The target is a 14-3-3 domain-containing protein.

Target sequence: MDTEKERDRHVYIARIAEQAERYDEMVEAMKSIAKLDVELSLEERNLLSVGYKNVIGSRRVAWRILSSIENREEGKGHEQNVKKIKDYMKKVEDELAVICNDILATIDHHLLPSTKSGESAVFYHKMKGDYFRYLAEFKISGDHKEVKDQSLKAYEAATAIAASDLAPTHPIRLGLALNFSVFYYEILNSPERACHMAKQAFDEAISELDNIDEESYKDSTLILQLIKDNLTLWTSNISEEGGAGEPQGR

Starting minibinder sequence: MSAREEVEELYREYKRLERKARRQRKASPELKEEIREFFSRLKRIMPEELRRSVRRLMEKVLEHPEGFRIHHDIFDNYFDLLWRRVNR

Here is the predicted structure of the unmutated complex.
């Protein structure tokens, strides 16, 4: 089969699988392209990312709901229910690990080796950071430390390349800053560093808005709004949690 | 209804509306009203500092119901924030 015809078929399948909400098949189509060992186009990279985000997203929400239910049952002293919930959570955690390890392996074995541009390199190192971060959300003890360190390493690699190769207003560079700052806030429990990173990325992009690529303008301003929303919330939370005592006295 | 239960219900409504919007080329008056109700509930539960951002998102979705899918990153960010607040 002609590689370009096979690639086009998989892109078409991924597009219609997304519309049909068949995200497992969407991911399989895009992995088939990745295994051709070619550099993906912007559309293909986005399809891959959307597919995996939907596949993992449902499990991440499920895990959060089950964690919430576990906490409620534990607070009520319902030990048998807590055991059942923990068993079910283990099943969801195993599915999360399979999905994360699948995309991480695909990046390492096919996508990064086929990368020729700085833009693609930043994209895939950021994805590595993201999926190691998702592993860090539920892993504990030594495993948590390992995936946390791998997430940090990946985000740092992406940041170095982005600083060299991408303008401060580039959507991929801004998306990296958004997610890396979330990593600092949620995984490293470092709200001050998270705010500093987010604010630095925001201010650098604002100072260069006149130079923004018209193709990217809508994407860049959307991500800037997300960065600002996080900063607004995080600085409000730091004020509430910081200082000498309770804000209203109790 | 607990704050956790409200976030769970809003997330299910978000997914329901996203699916409904995929089946319509133009938002029906009924879908537009459902969108307004969803965002009214979302705005009430979101931090006050973000209410203007929530309203802007609603306007984008009312203009183009595909906005539930297109702006999924904004919705994901809002629900991650809400889950963190209710699970503290």
């Amino acid at each position: 089969m002609d590689t370009e015809k096979e690639r086009d078929r998989h892109v078409y399948i991924a597009r219609i699988a997304e519309q049909a909400e068949r995200y497992d098949e969407m991911v399989e189509a895009m992995k088939s392209i990745a295994k051709l060992d070619v550099e993906l186009s912007l559309e293909e990279r986005n399809l891959l990312s959307v597919g995996y985000k939907n596949v993992i997203g449902s499990r991440r929400v499920a895990w959060r709901i089950l964690s919430s239910i576990e906490n409620r049952e534990e607070g009520k002293g319902h030990e048998q229910n807590v055991k059942k919930i923990k068993d079910y959570m283990k099943k969801v955690e195993d599915e999360l690990a399979v999905i994360c390890n699948d995309i991480l392996a695909t990046i390492d074995h096919h996508l990064l080796p086929s990368t020729k541009s700085g833009e693609s390199a930043v994209f895939y190192h950021k994805m590595k950071g993201d999926y190691f971060r998702y592993l860090a959300e539920f892993k504990i003890s030594g495993d948590h430390k390992e995936v946390k360190d791998q997430s940090l390493k990946a985000y740092e690699a992406a940041t170095a390349i982005a600083a060299s190769d991408l303008a401060p207003t580039h959507p991929i560079r801004l998306g990296l800053a958004l997610n890396f700052s979330v990593f600092y806030y949620e995984i490293l429990n470092s709200p001050e560093r998270a705010c500093h990173m987010a604010k630095q990325a925001f201010d650098e992009a604002i100072s260069e808005l006149d130079n923004i690529d018209e193709e990217s303008y809508k994407d860049s301003t959307l991500i800037l709004q997300l960065i600002k929303d996080n900063l607004t919330l995080w600085t409000s939370n730091i004020s509430e949690e910081g200082g000498a005592g309770e804000p209203q006295g109790r | 209804m607990s704050a956790r239960e409200e976030v769970e219900e809003l997330y299910r409504e978000y997914k329901r509306l996203e699916r409904k919007a995929r089946r319509q080329r133009k938002a029906s008056p009924e879908l537009k009203e459902e969108i307004r109700e969803f965002f009214s509930r979302l705005k009430r539960i979101m931090p006050e500092e973000l209410r203007r951002s929530v309203r802007r998102l609603m306007e984008k979705v009312l203009e183009h119901p595909e906005g539930f899918r297109i702006h999924h990153d904004i919705f994901d960010n809002y629900f991650d924030l809400l889950w963190r607040r209710v699970n503290r």

All structures and binding outcomes here are computed predictions, not experimental measurements.

The first variant is D80T, in helix 4 of the binder. In the starting design, which serves as the parent, D80 forms a salt bridge with target R64. Taken on its own, D80T appears to disfavor predicted binding. The variant cannot be placed on the target with confidence, so its contacts are unknown. Threonine has no charge to pair with arginine, and its branched side chain suits helices poorly; either could contribute. D80 stays.

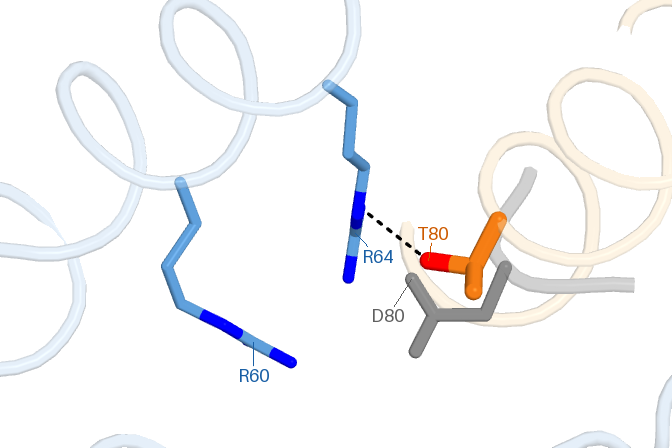
D80T near target R60 and R64, with the old side chain in gray, the new one in orange and target residues in blue. These views use one predicted model apiece and draw its polar contacts as dashes; the description keeps to bonds found in a majority of the models.

E49Y changes a binder loop residue that lies against target T232 and hydrogen-bonds to target S236. Predicted binding by this variant trails that of the parent by a wide margin. No reliable pose emerges. The bulky ring may fit poorly where glutamate makes a polar contact, though there is no trustworthy structure to confirm it. The parent keeps E49.

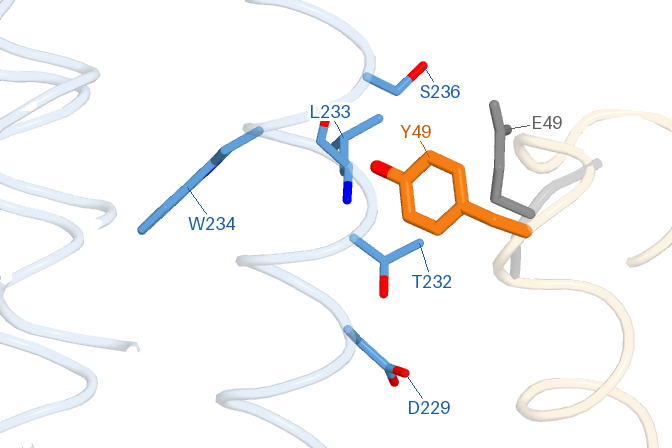
E49Y, with the variant laid onto the earlier design's pose, near target T232, L233 and S236.

N87M sits at the end of binder helix 4, where the asparagine only grazes target R64. The variant's computed affinity, set against the parent's, comes out about even. Methionine brushes target R64, S67 and S68 without settling against them, which probably leaves it little surface to bury. Elsewhere, binder R19 loses its salt bridge to target E21, and binder H72 its hydrogen bond to target K53. The substitution is not carried forward.

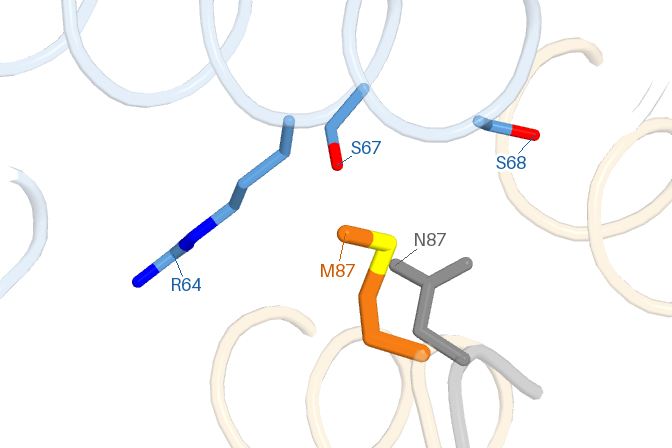
N87M beside target R64, S67 and S68.

D80Q replaces the helix 4 aspartate that pairs with target R64 with a longer, neutral amide. Predicted outcome: loss of affinity. The pose is too uncertain to read contacts from. Glutamine is comfortable in helices yet falls behind as threonine does, which points to the missing negative charge as the shared cause. The parent is unchanged.

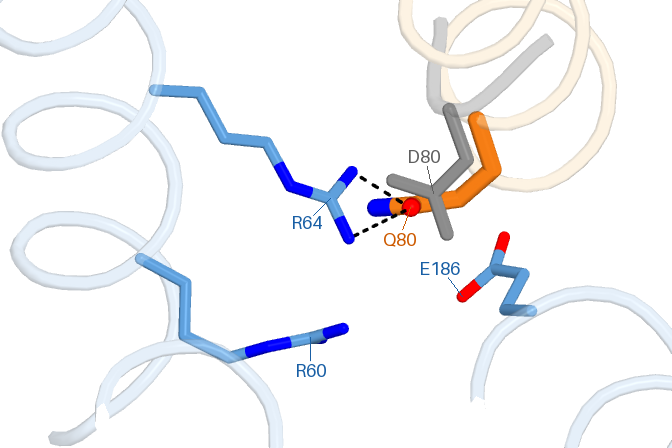
D80Q with target R60, R64 and E186.

N77H alters a helix 4 residue that rests on target L226 and hydrogen-bonds to target N230. By itself, the substitution appears to favor binding in the prediction. Histidine keeps both interactions, while the salt bridge from binder R19 to target E21 drops out. The contacts alone do not explain the gain, but the ring may cover the leucine more fully while still offering a nitrogen for the hydrogen bond. The N77H variant becomes the parent.

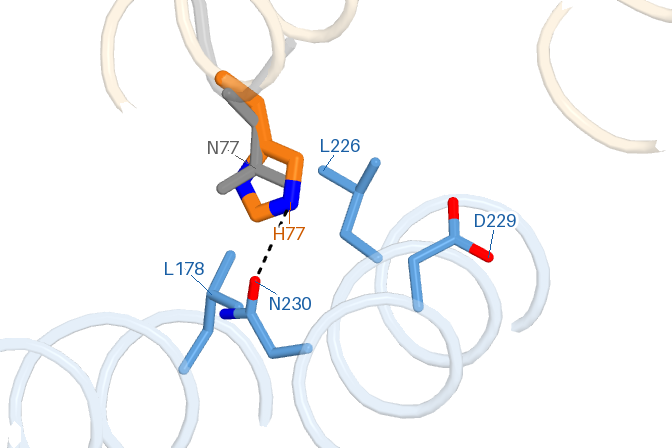
N77H among target L178, L226, D229 and N230.

N87Y puts an aromatic ring at the end of helix 4, where the current parent's asparagine makes only glancing contact with target N71. Modelled binding by this variant resembles that of the parent. The pose shifts, and the tyrosine lies against target I65 and S68. Binder R19 regains its salt bridge to target E21, but binder R4 leaves target S68 and binder E8 no longer pairs with target R72. These changes plausibly cancel, and N87 is retained.

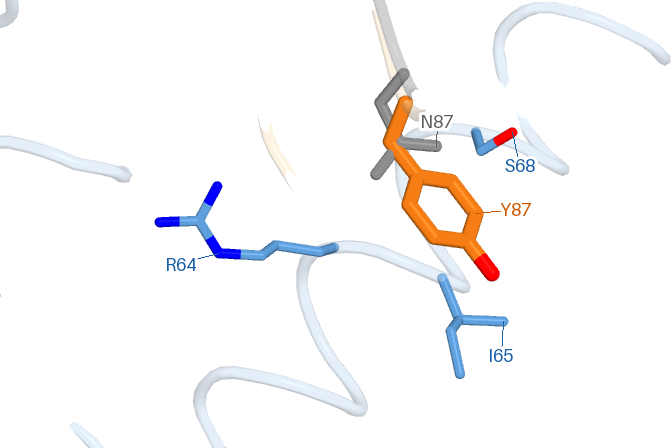
N87Y, with the old binder laid onto the new pose, near target R64, I65 and S68.

D80W exchanges the helix 4 aspartate, which in this parent forms salt bridges with target R60 and R64, for tryptophan. Set against the parent, the variant comes out behind in predicted affinity. The indole lies across target R60, V61 and R64. Binder R4 and N87 gain hydrogen bonds to target S68, but R4 also nears the like charge of target R72, and binder E8 loses its bonds to target S68 and R72. Together with D80T and D80Q, this suggests that the arginine patch needs an opposite charge more than added surface. D80 is kept.

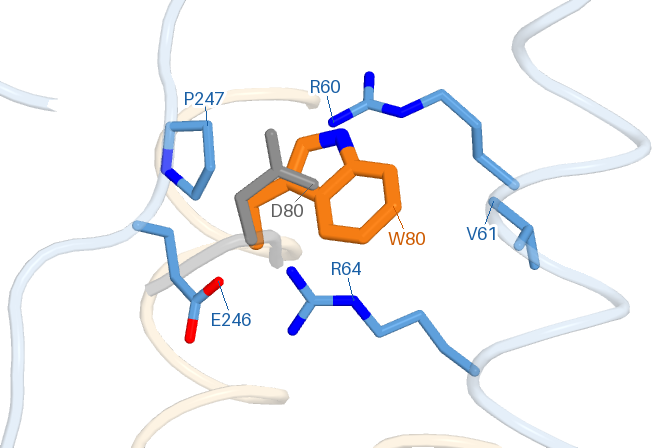
D80W with target residues including R60, V61 and R64.

H77D places an acid in helix 4 where histidine contacts target L226 and hydrogen-bonds to target N230. Predicted outcome: a large loss of affinity. The variant has no dependable docked position. A carboxylate would probably be costly to strip of water beside a leucine, and nearby target D229 could repel it. Since the similarly sized asparagine is tolerated, charge is the likelier problem. H77 remains.

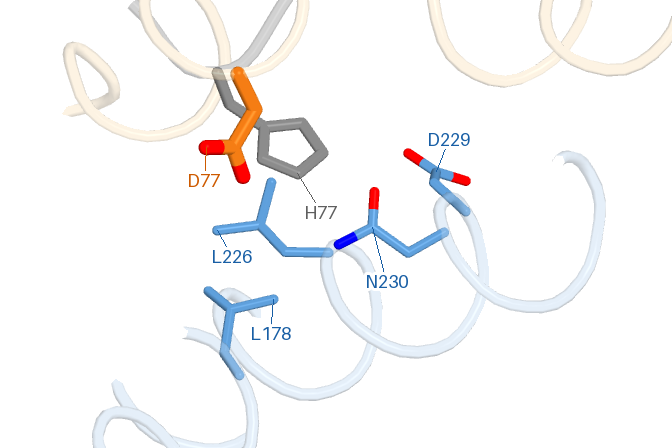
H77D near target L178, L226, D229 and N230.

W83Y changes the helix 4 tryptophan that leans on target R64 and I65. Taken alone, it appears to disfavor modelled binding. In a shifted pose, tyrosine meets target V61 and R64 but not I65, and binder E8 loses its hydrogen bond to target S68 and its salt bridge to target R72. The smaller ring seems unable to span the surface that the indole covers. The variant is set aside.

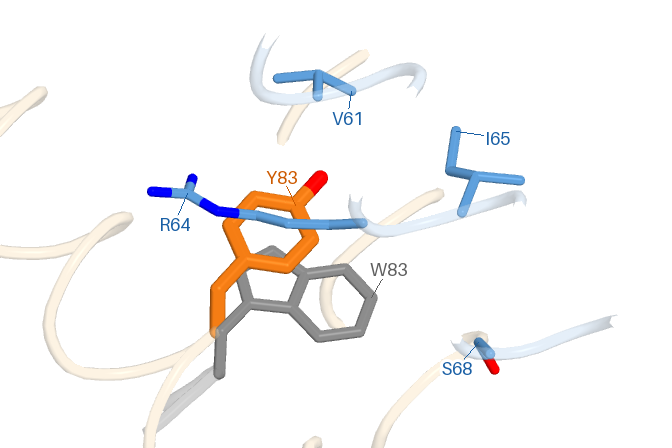
W83Y with target V61, R64, I65 and S68.

W83M puts a flexible, nonpolar chain in place of the same tryptophan over target R64 and I65. Computed binding by the variant falls short of the parent's. Methionine holds only R64. Binder R4 gains a hydrogen bond to target S68, while the salt bridge from binder E8 to target R72 disappears. Both replacements for W83 give up target I65, so the breadth of the side chain probably matters as well as its hydrophobicity. W83 stays.

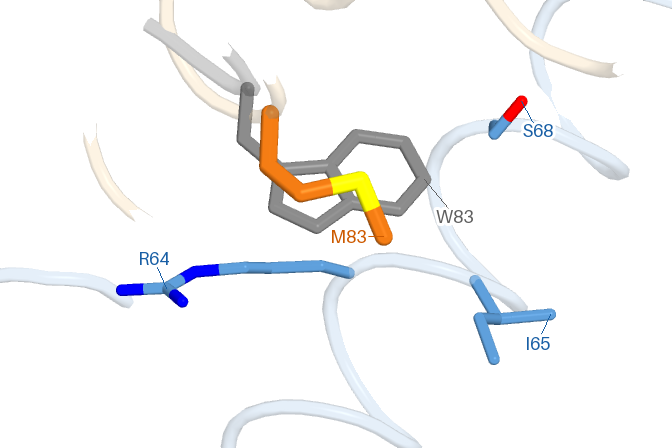
W83M beside target R64, I65 and S68.

H77R brings a long, positive side chain to the helix 4 position that touches target L226 and bonds to target N230. Its expected affinity comes out behind the parent's. Arginine keeps the contact with target L226 and reaches L178, but the hydrogen bond to N230 is gone. With both aspartate and arginine ranking below histidine, this site seems to prefer a largely neutral group that can hydrogen-bond while lying against leucine. The parent retains H77.

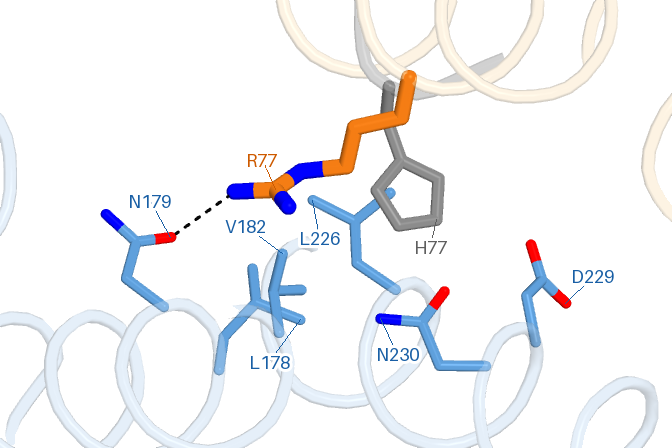
H77R with target residues including L178, V182, L226 and N230.

R4S/I74L combines two substitutions. Binder R4, in helix 1, touches target S68, and binder I74, in helix 4, sits against target L222 and L226. Predicted outcome: essentially no change in affinity. L74 contacts the same leucines, and S4 hydrogen-bonds to target R72. Binder N87 replaces binder E8 as a hydrogen-bond partner of target S68, and binder S53 loses its bond to target Q225. Swapping one aliphatic side chain for another probably preserves the packing, although opposing effects of the two substitutions cannot be excluded. Neither is carried forward.

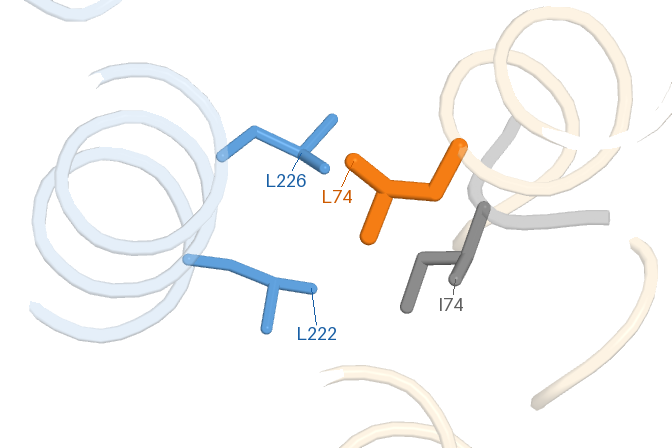
I74L next to target L222 and L226.

Y11R replaces the helix 1 tyrosine that rests against target V61. On its own, the substitution appears to weaken predicted binding. Arginine still reaches V61 but brings its positive charge close to target R64. The pose moves, binder E8 loses its bonds to target S68 and R72, and binder R19 pairs with target E21. Repulsion and the loss of a flat ring over the valine are both plausible costs. Y11 is kept.

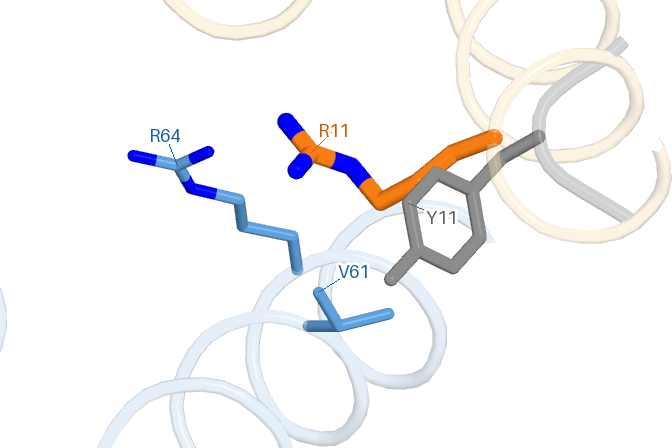
Y11R near target V61 and R64.

Y11L/D73Q changes both the helix 1 tyrosine on target V61 and the helix 4 aspartate that forms a salt bridge with target K53. Modelled binding by this variant trails that of the parent. L11 maintains contact with V61, whereas Q73 loses the salt bridge and only skims target L222, I223 and L226. The missing charge pair is a possible cause, but leucine may also cover the valine less well, and this variant cannot separate the two. Both substitutions are dropped.

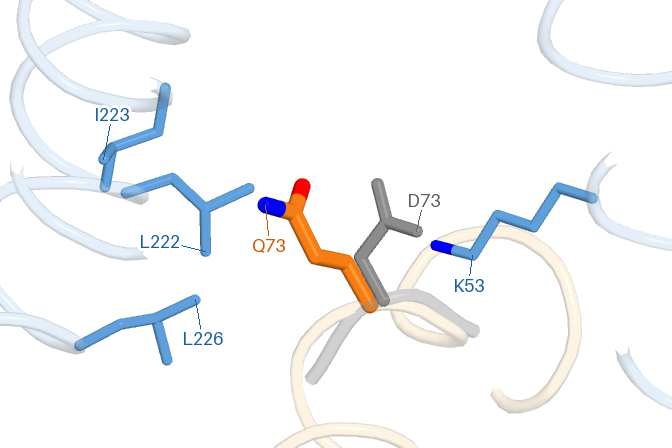
D73Q with target K53, L222, I223 and L226.

R4T shortens the helix 1 side chain that lies against target S68. In predicted affinity, the variant comes out roughly level with the parent. Threonine makes only faint contact with target S68 and R72. Binder R19 pairs with target E21 and binder D76 settles against target K53, while binder R84 approaches the like charge of target R64 and binder E8 loses its hydrogen bond to target S68. As with R4S/I74L, the result suggests that position 4 contributes little. The parent stands.

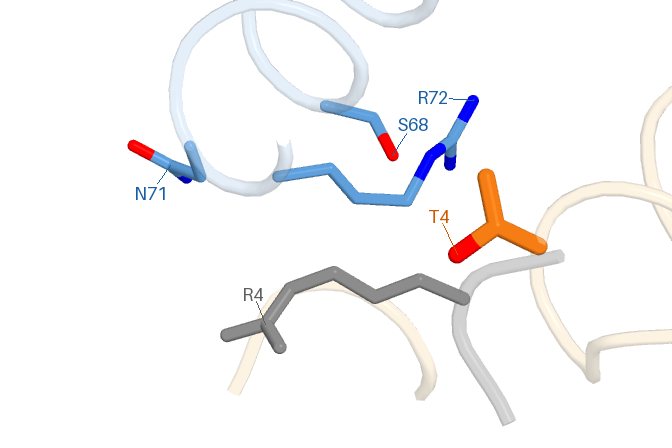
R4T beside target S68, N71 and R72.

K60F lies in binder helix 3, where the lysine has no lasting contact with the target. Predicted outcome: a large gain of affinity. Phenylalanine nestles against target K218 and L222, and the pose shifts. Binder K15 and R4 gain hydrogen bonds to target N54 and S68, respectively, with R4 also nearing the positive target R72. Binder E8 loses its bonds to target S68 and R72, and binder R22 comes away from target E21. The ring probably extends the hydrophobic interface over the leucine and the aliphatic stem of K218, while removing a positive charge from beside that lysine. K60F joins N77H in the parent.

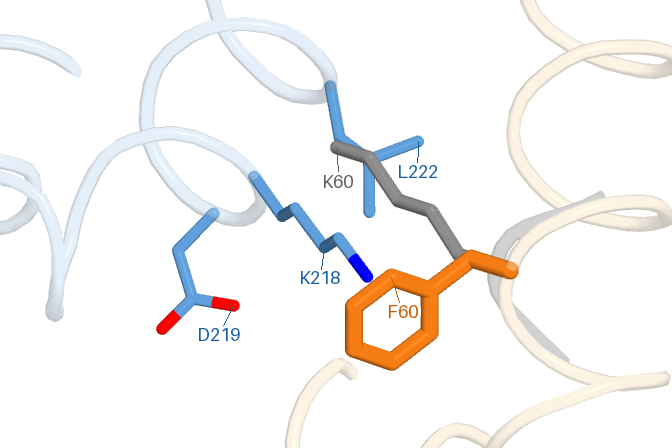
K60F, with the old binder laid onto the new pose, near target K218, D219 and L222.

L50Y/I70R alters a loop leucine that contacts target L226, D229 and L233, and a helix 4 isoleucine with no consistent target partner. Taken together, the substitutions appear to favor predicted binding. Y50 keeps the leucine's contacts and also reaches target N230, forming a hydrogen bond, while R70 makes a salt bridge with target D219. Binder S53 gains a hydrogen bond to target D229, and binder N87 to the backbone of target R64. Against this, binder R84 nears the like charge of R64, and binder P47 leaves target L233. Each substitution adds a complementary polar interaction beside the hydrophobic patch, so either or both may account for the gain. The pair is carried into the parent.

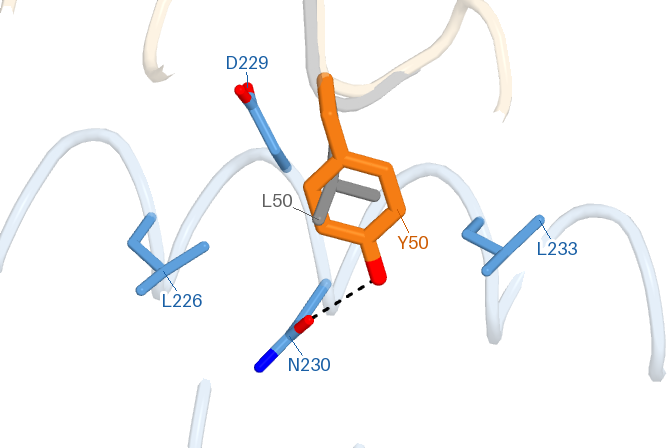
L50Y among target L226, D229, N230 and L233.

R22L/R52M replaces two binder arginines with nonpolar residues. R22, in helix 1, hydrogen-bonds to target Y23 and the backbone of target E18, and R52, in helix 3, lies along target Q225. Computed binding by the variant is much like that of the parent. L22 rests on target E18 and Q19, and M52 preserves the contact with Q225. New packing may offset the lost hydrogen bonds, though the separate effects are unresolved. The parent keeps both arginines.

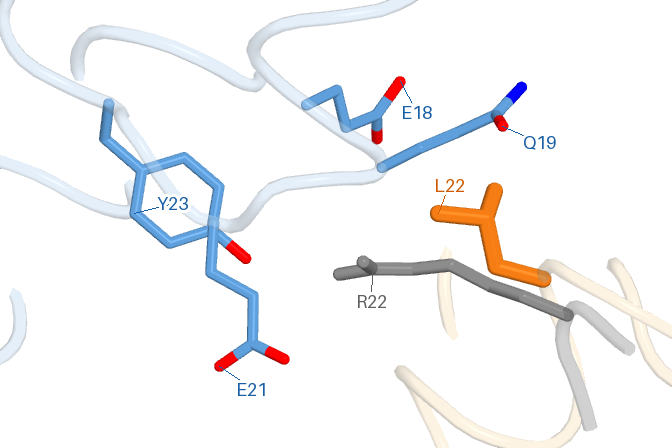
R22L with target E18, Q19, E21 and Y23.

The best-ranked design in the series is L50Y/K60F/I70R/N77H. Its predicted binding is far better than that of the starting design, and its interface is modelled with confidence.

Final minibinder sequence: MSAREEVEELYREYKRLERKARRQRKASPELKEEIREFFSRLKRIMPEEYRRSVRRLMEFVLEHPEGFRRHHDIFDHYFDLLWRRVNR

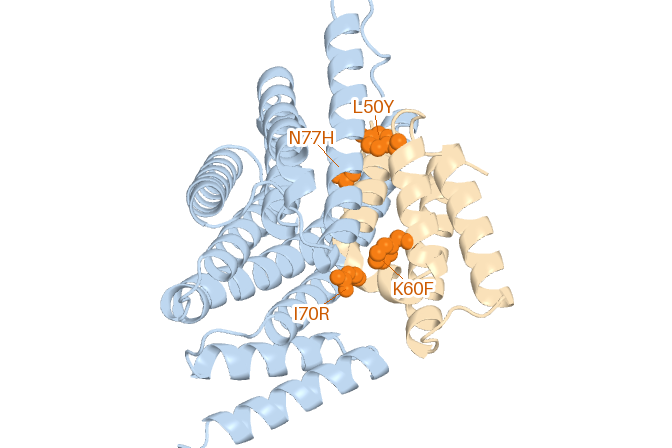
The whole final complex, with the target in pale blue, the binder in pale orange and the side chains that differ from the start as orange spheres.

The predictions favor a binder that covers the target's exposed L222, L226 and L233 while satisfying the polar residues among them. On the binder, that means phenylalanine at 60 against target K218 and L222, an aliphatic residue such as isoleucine or leucine at 74, and histidine at 77 to contact target L226 and hydrogen-bond to N230. Tyrosine at 50 and arginine at 70, which reach target N230 and D219, are favored as a pair.

Across the target's basic surface, the predictions favor acids accompanied by broad aromatic rings. Binder D80 pairs with target R60 and R64, and binder D73 and D76 with target K53, although only D80 is tested in isolation. Binder W83 covers target R64 and I65, and binder Y11 covers target V61. Binder positions 4 and 87 look permissive, as do 22 and 52 when changed together.

The changes to avoid, by these predictions, are removing the charge at binder position 80, shrinking W83, placing arginine at 11 near target R64, and putting either charge at 77. Aspartate at 77 and tyrosine in place of binder E49, beside target T232, carry the largest predicted penalties.